Reading a minibinder interface on a YdhG-like protein

The target is a YdhG-like domain-containing protein from Actinomycetes, possibly just one domain of it. Its binding site combines aromatic side chains, the N-terminal segment and charged loops.

Target sequence: MVAPESIDAYIAACADPEVAKRLQRIRETIAAEVPDPEEKIRYGMPAIMLGGRYALHFAAWKKHIGLYPVPTLPAVLEPEVAPFRREKDSVVFPHREPIPYELIGRIAAGVVAQRRAAGN

Starting 94-residue minibinder: SEPKVRPSEEQRERMKERLKEVEGQGAFIFANPEEEYTVDELKDLARIIANAFKVMGVDTEESKRELREFFGEALERAGDDPEEREEFLDKYFN

Co-folded model of the target and the binder:
């Protein structure tokens, strides 16, 4: 199996059309919140670059889509994100559940803002 | 520039087989045989993979041992500090 070299190729390789649709919408949602977004494949998965080496990655697994890394976010947002957190900076969206696209957009905006405040 | 490591063909194939349990598109992670990783990149991958195994409920003693072996060797070859490497591996694969 050949590794995908673009997010388009990654999504095209997805056997489940509903998962492919979710990946495409997550991609669009994140990119809309990132200034001058650059898309690539990193670690064999979709990445939206945030500047330098930092990126938001997402991937489809057998039973979920994961979003990485999502650092601690402002207190006003964290309670909404908490149900989806699994480890320190992993956020998980099960295939059997609705995808909270509006929340994902706010996560992306929050990470972008946090990176800029830290001088990254 | 930072030291990088390329996992061996045998290691990649064993890891790709193990990743079938969390599959979906996880099999792509090690599909490029020419890909090299720094210490930081290996740790990013290890965290992502550890999370996938936990979500699926397949973080068994056997799978953790295999993941620990893979990332332990890769991190050592990439030049990670021995104490930091052991602490990381204990946190995610113990």
């Amino acid at each position: 199996m050949v590794a995908p070299e673009s997010i388009d190729a990654y999504i095209a390789a997805c056997a489940d059309p509903e998962v492919a649709k979710r990946l495409q919408r997550i991609r669009e949602t994140i990119a809309a919140e990132v200034p001058d977004p650059e898309e690539k494949i990193r670690y064999g998965m979709p990445a939206i670059m945030l500047g330098g080496r930092y990126a938001l990655h997402f991937a489809a697994w057998k039973k979920h889509i994961g979003l990485y890394p999502v650092p601690t976010l402002p207190a006003v947002l964290e309670p909404e994100v908490a149900p989806f957190r699994r480890e320190k900076d992993s956020v998980v969206f099960p295939h059997r559940e609705p995808i909270p696209y509006e929340l994902i957009g706010r996560i992306a905006a929050g990470v972008v803002a946090q990176r800029r405040a830290a001088g990254n | 520039s930072e030291p990088k490591v390329r996992p061996s063909e045998e290691q990649r194939e064993r890891m790709k087989e193990r990743l079938k349990e969390v599959e979906g598109q996880g099999a792509f992670i090690f599909a490029n045989p020419e890909e090299e990783y720094t210490v930081d990149e290996l740790k990013d991958l290890a965290r992502i993979i550890a999370n996938a195994f936990k979500v699926m409920g397949v973080d068994t003693e056997e799978s953790k041992r295999e993941l620990r072996e893979f990332f332990g060797e890769a991190l050592e070859r990439a030049g990670d500090d021995p104490e930091e490497r052991e602490e990381f591996l204990d946190k995610y694969f113990n």

The binder meets the target mainly through its second helix and the preceding loop, around target residues Y10, Y43 and W61. All structures and outcomes here are computed predictions, so real binding may differ. Each mutant is compared with the parent sequence, the best design so far, and a substitution is kept only if it ranks better.

1. Problem: What does V55→K do in the binder's second helix? Solution: The mutant ranks far worse. Valine rests against target H64 and V92. Lysine keeps H64 but loses V92 and brings its positive charge near target R86, so repulsion probably compounds the loss of nonpolar contact.

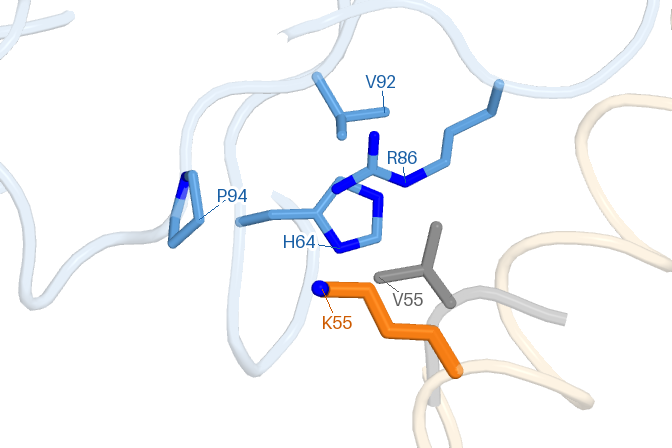
V55→K beside target H64, R86 and V92, with the old side chain gray, the new one orange and target residues blue. These views use one predicted model apiece and draw its polar contacts as dashes; the discussion ignores those that don't recur across predictions.

2. Problem: How does I29→Y fare in the binder's loop? Solution: The modelled interface deteriorates. Isoleucine touches target M45 and W61, and tyrosine adds Y43 and G44. Despite that reach, the ring may fit less comfortably than a compact aliphatic group.

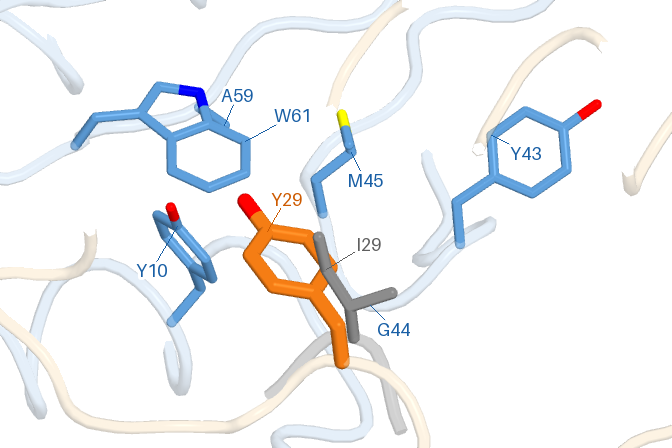
I29→Y with target Y43, G44, M45 and W61.

3. Problem: What about Q25→L in the same loop? Solution: It is expected to hurt. Leucine retains glutamine's contacts with target Y10 and C14 and adds A13, but its side chain cannot hydrogen-bond to the Y10 backbone. That lost bond may be the cost, along with a lost salt bridge from binder K54 to target E87.

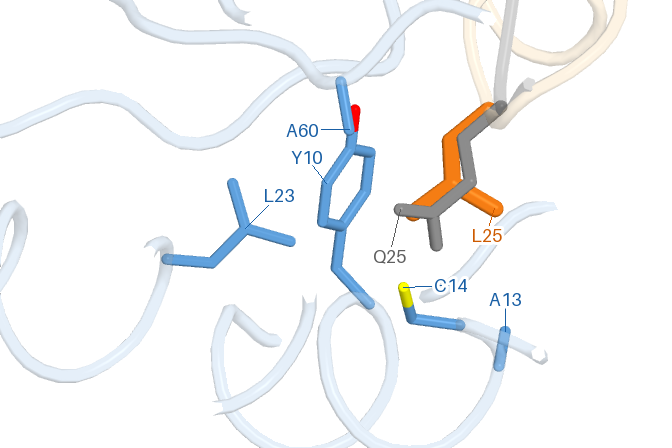
Q25→L with target Y10, A13, C14 and A60.

4. Problem: Does I49→Y suit the second helix? Solution: This mutant is inferior by the score. Isoleucine only grazes target W61, while tyrosine presses against it. However, binder E23 and Q25 lose their backbone hydrogen bonds to target K62 and A60, suggesting that the added bulk displaces the binder's loop.

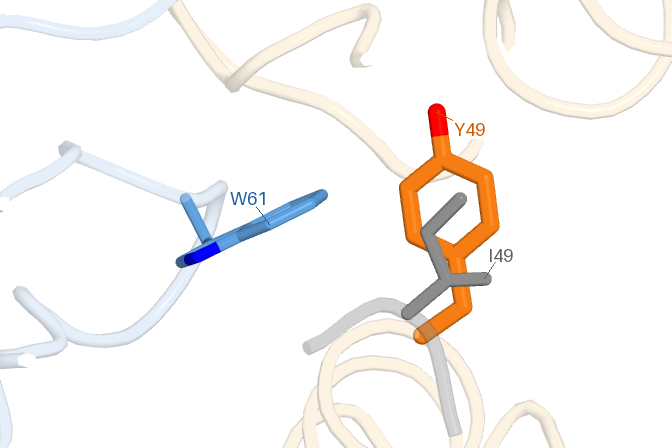
I49→Y beside target W61.

5. Problem: What follows from V22→R in the first helix? Solution: The ranking is about the same. Valine's contact with target W61 and backbone hydrogen bond with K62 disappear, and arginine merely brushes K62. New contacts, from binder E23 to target W61 and binder E35 and Y37 to target Y43, may compensate.

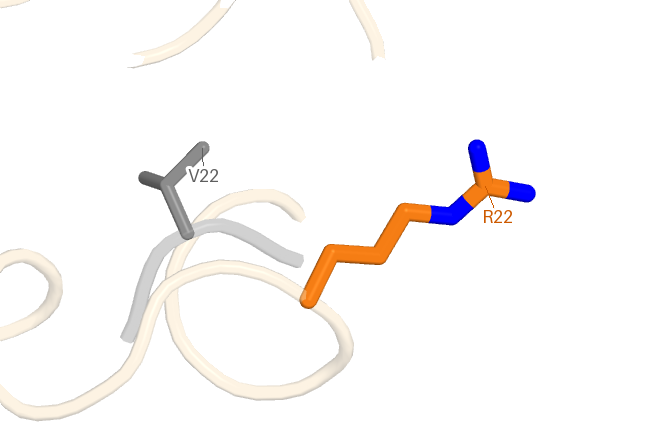
V22→R, with the old binder laid onto the new pose.

6. Problem: How does the loop take N32→Q? Solution: The mutant is expected to be a weaker binder. Glutamine settles against target A3, which asparagine hardly reaches, and binder E23 gains a salt bridge to target K62. These gains do not explain the outcome.

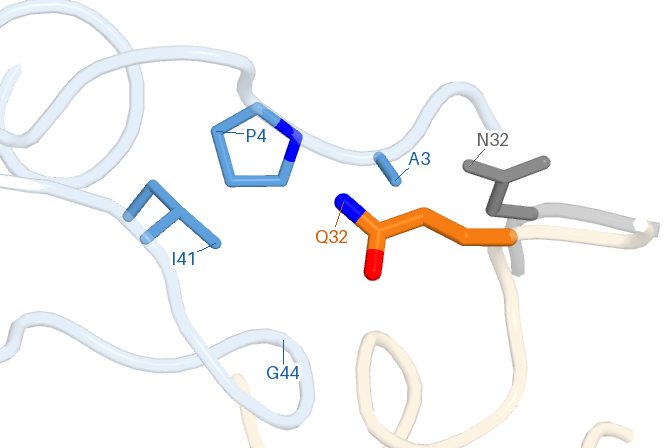
N32→Q with target A3, P4 and G44.

7. Problem: What happens with G26→I, also in the loop? Solution: It ranks far worse. Glycine makes faint contact with target A60 and W61, and with isoleucine the binder cannot be placed reliably. The loop plausibly needs glycine's small size or backbone freedom.

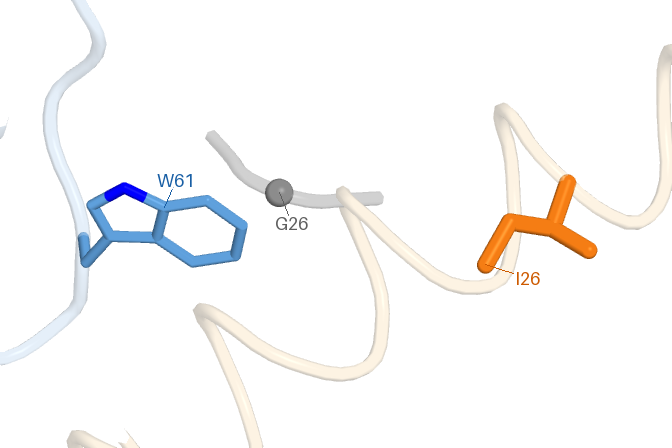
G26→I near target W61, with the mutant laid onto the parent's pose.

8. Problem: What is the effect of A52→F in the second helix? Solution: The modelled interface deteriorates sharply. Both side chains lie against target W61, but with phenylalanine, binder I48 loses W61, and binder V22 and E23 lose their backbone hydrogen bonds to target K62. The ring probably crowds its neighbours.

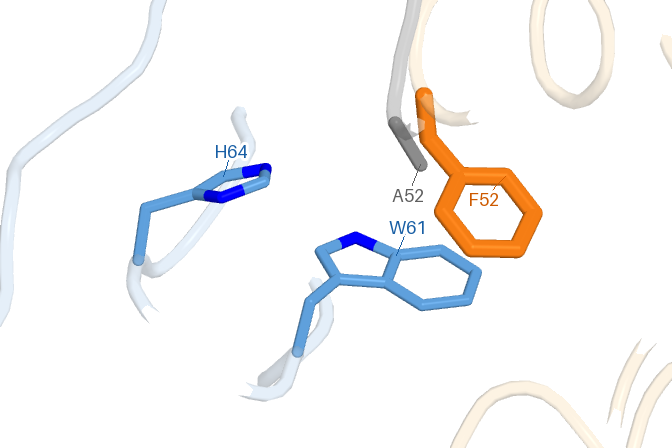
A52→F with target W61 and H64.

9. Problem: And A52→H? Solution: This mutant ranks worse. Histidine keeps the W61 contact and hydrogen-bonds to target W61, H64 and Y68. Yet binder V22 loses its backbone bond to target K62, and binder F28 leaves target Y10 and A13. Making room for histidine seems to cost more than its bonds return.

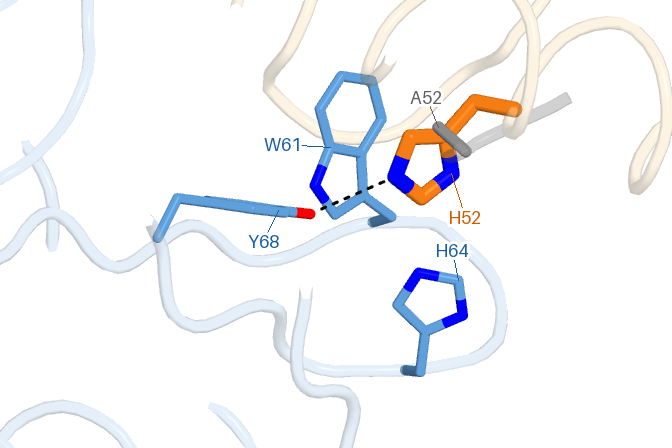
A52→H with target W61, H64 and Y68.

10. Problem: How does A52→G compare? Solution: It is expected to hurt. Glycine gives up target W61 and only skims H64, while binder F28, I29 and A31 also shed contacts. Alanine's methyl group apparently fills a space too small for a ring, and it generally supports a helix better than glycine does.

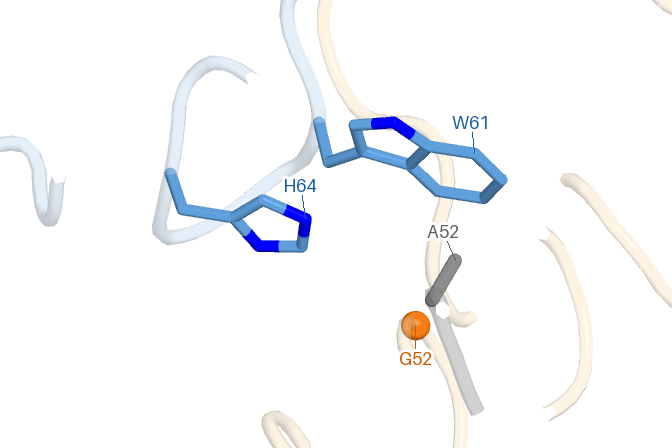
A52→G with target W61 and H64.

11. Problem: What does N51→L do, one position earlier? Solution: The ranking holds roughly steady. Asparagine touches target S90, whereas leucine lies against R86, E87 and V92. This broader contact brings no evident advantage.

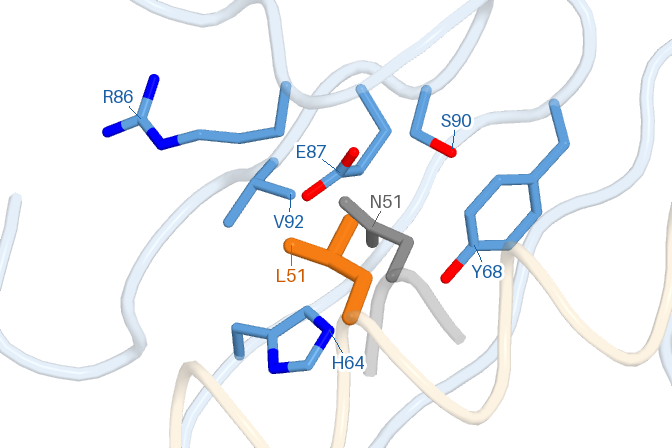
N51→L with target R86, E87, S90 and V92.

12. Problem: And N51→V? Solution: The modelled interface improves, and this mutant becomes the parent sequence. Valine trades target S90 for R86 and E87, while binder E35, Y37 and E41 gain interactions with target Y43. Those Y43 gains also appear in inferior mutants, so they are not enough alone. Since leucine makes little difference, valine's compact shape may matter more than hydrophobicity itself.

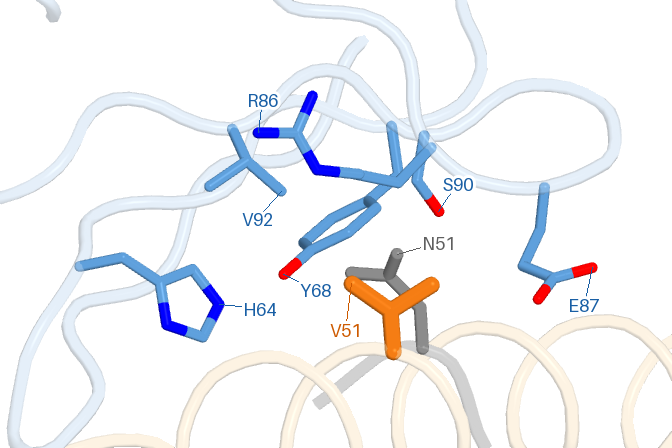
N51→V with target R86, E87 and S90.

13. Problem: Does F28→Y in the loop change anything? Solution: It ranks about level with the parent sequence. Either ring nestles against target M1 through P4, Y10 and G44, and the added hydroxyl finds no hydrogen-bond partner on the target.

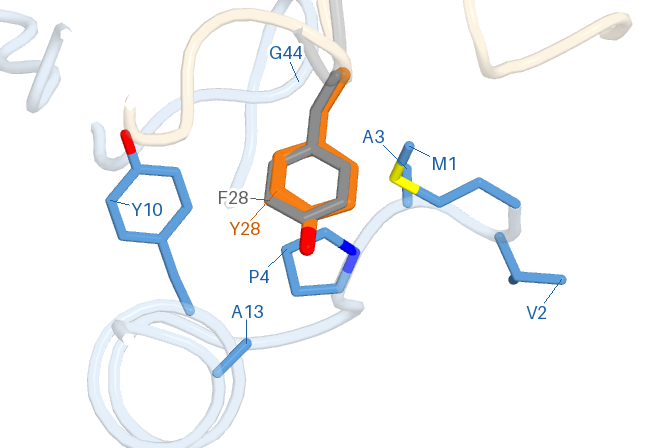
F28→Y with target M1 through P4, Y10 and G44.

14. Problem: How does D44→F fare in the second helix? Solution: The mutant is expected to be a stronger binder, and F44 joins V51 in the parent sequence. Aspartate has no consistent target contact in the preceding parent, while phenylalanine reaches target Y43, H57, Y68 and P69. These ring-bearing residues likely offer a surface that an aromatic side chain covers better than a short, charged one.

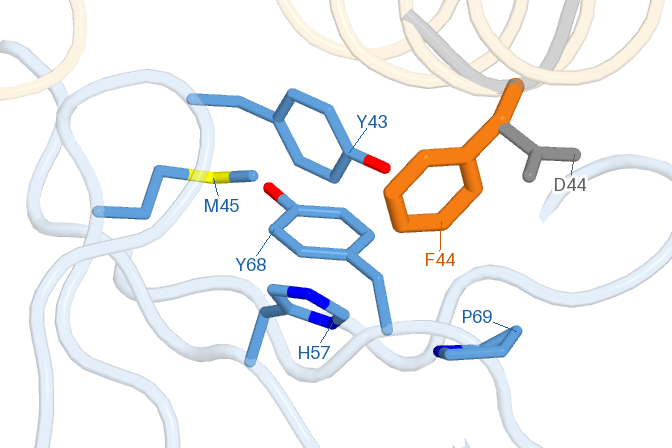
D44→F with target Y43, H57, Y68 and P69.

15. Problem: What comes of K54→R further along that helix? Solution: The ranking is essentially unchanged. Lysine and arginine both form a salt bridge with target E87, so either positive group seems to serve.

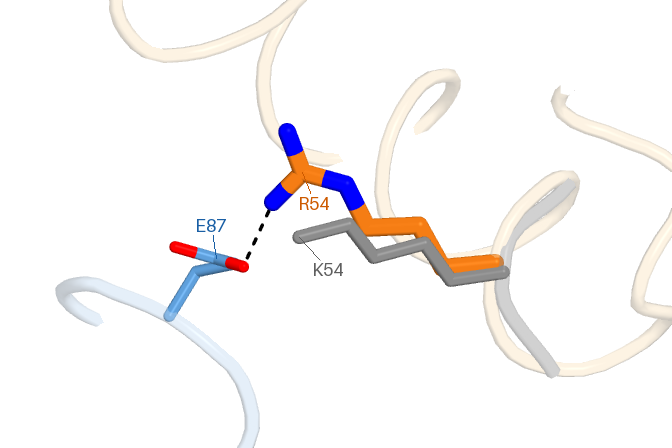
K54→R beside target E87.

16. Problem: What about R47→Q in the same helix? Solution: Mutant and parent rank about equally. Arginine forms a salt bridge with target D89 but also lies against the positive K88. Glutamine scarcely reaches either, so losing an attraction and a repulsion together may even out.

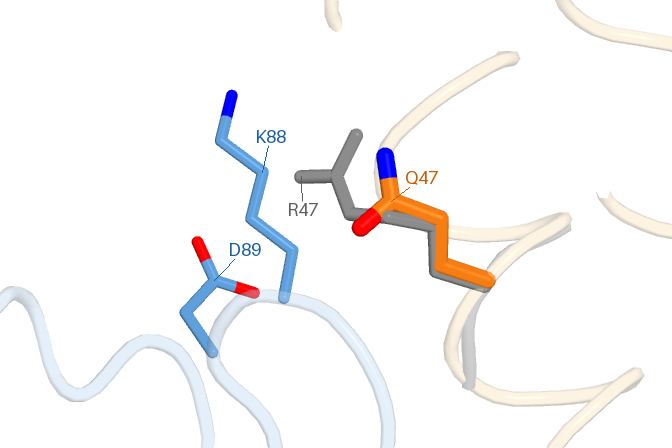
R47→Q with target K88 and D89.

17. Problem: What does E23→G do at the start of the loop? Solution: The mutant is superior by the score, and the substitution is kept. Glutamate's backbone hydrogen bond to target K62 gives way to glancing contact with A60, W61 and K62, and binder G26 loses a backbone bond to target A60. The contacts do not explain the gain, though glycine might relieve strain in the loop.

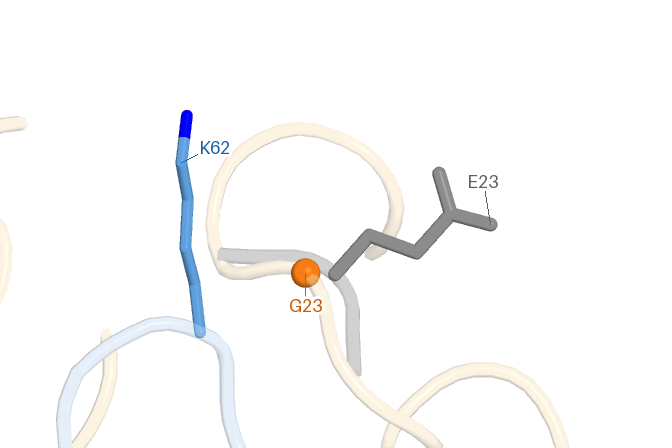
E23→G beside target K62.

The best design overall carries E23→G, D44→F and N51→V. It ranks far better than the start, and its interface is predicted with confidence.

Final sequence: SEPKVRPSEEQRERMKERLKEVGGQGAFIFANPEEEYTVDELKFLARIIAVAFKVMGVDTEESKRELREFFGEALERAGDDPEEREEFLDKYFN

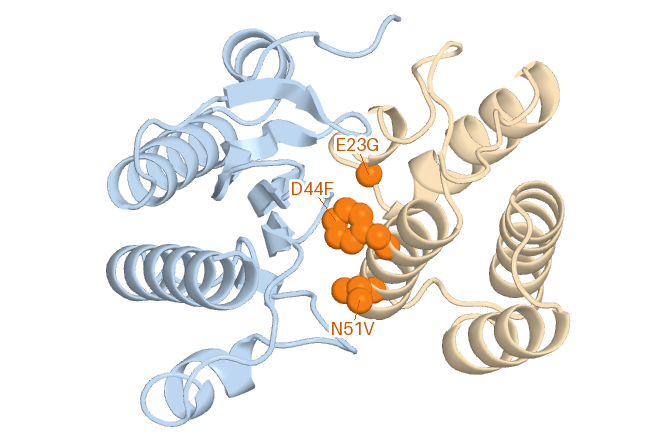
The final complex, with the target pale blue, the binder pale orange and side chains that differ from the start as orange spheres.

What does this target want from a binder? Along the binder's second helix, the predictions favor nonpolar side chains matched to the available space: phenylalanine at 44 against target Y43, H57, Y68 and P69, compact valines at 51 and 55, and alanine at 52 against target W61. Binder I48 also lies across target M45, W61 and Y68, though no mutant tests it. Either lysine or arginine at 54 can pair with target E87.

In the binder's loop, they favor glycine at 23 and 26, a hydrogen-bonding glutamine at 25, isoleucine at 29 and asparagine at 32, with phenylalanine or tyrosine at 28 covering the target's N-terminus. They disfavor lysine at 55 near target R86, and extra bulk at binder positions 26, 29, 49 and 52 around target W61, even when the larger side chain adds contacts of its own.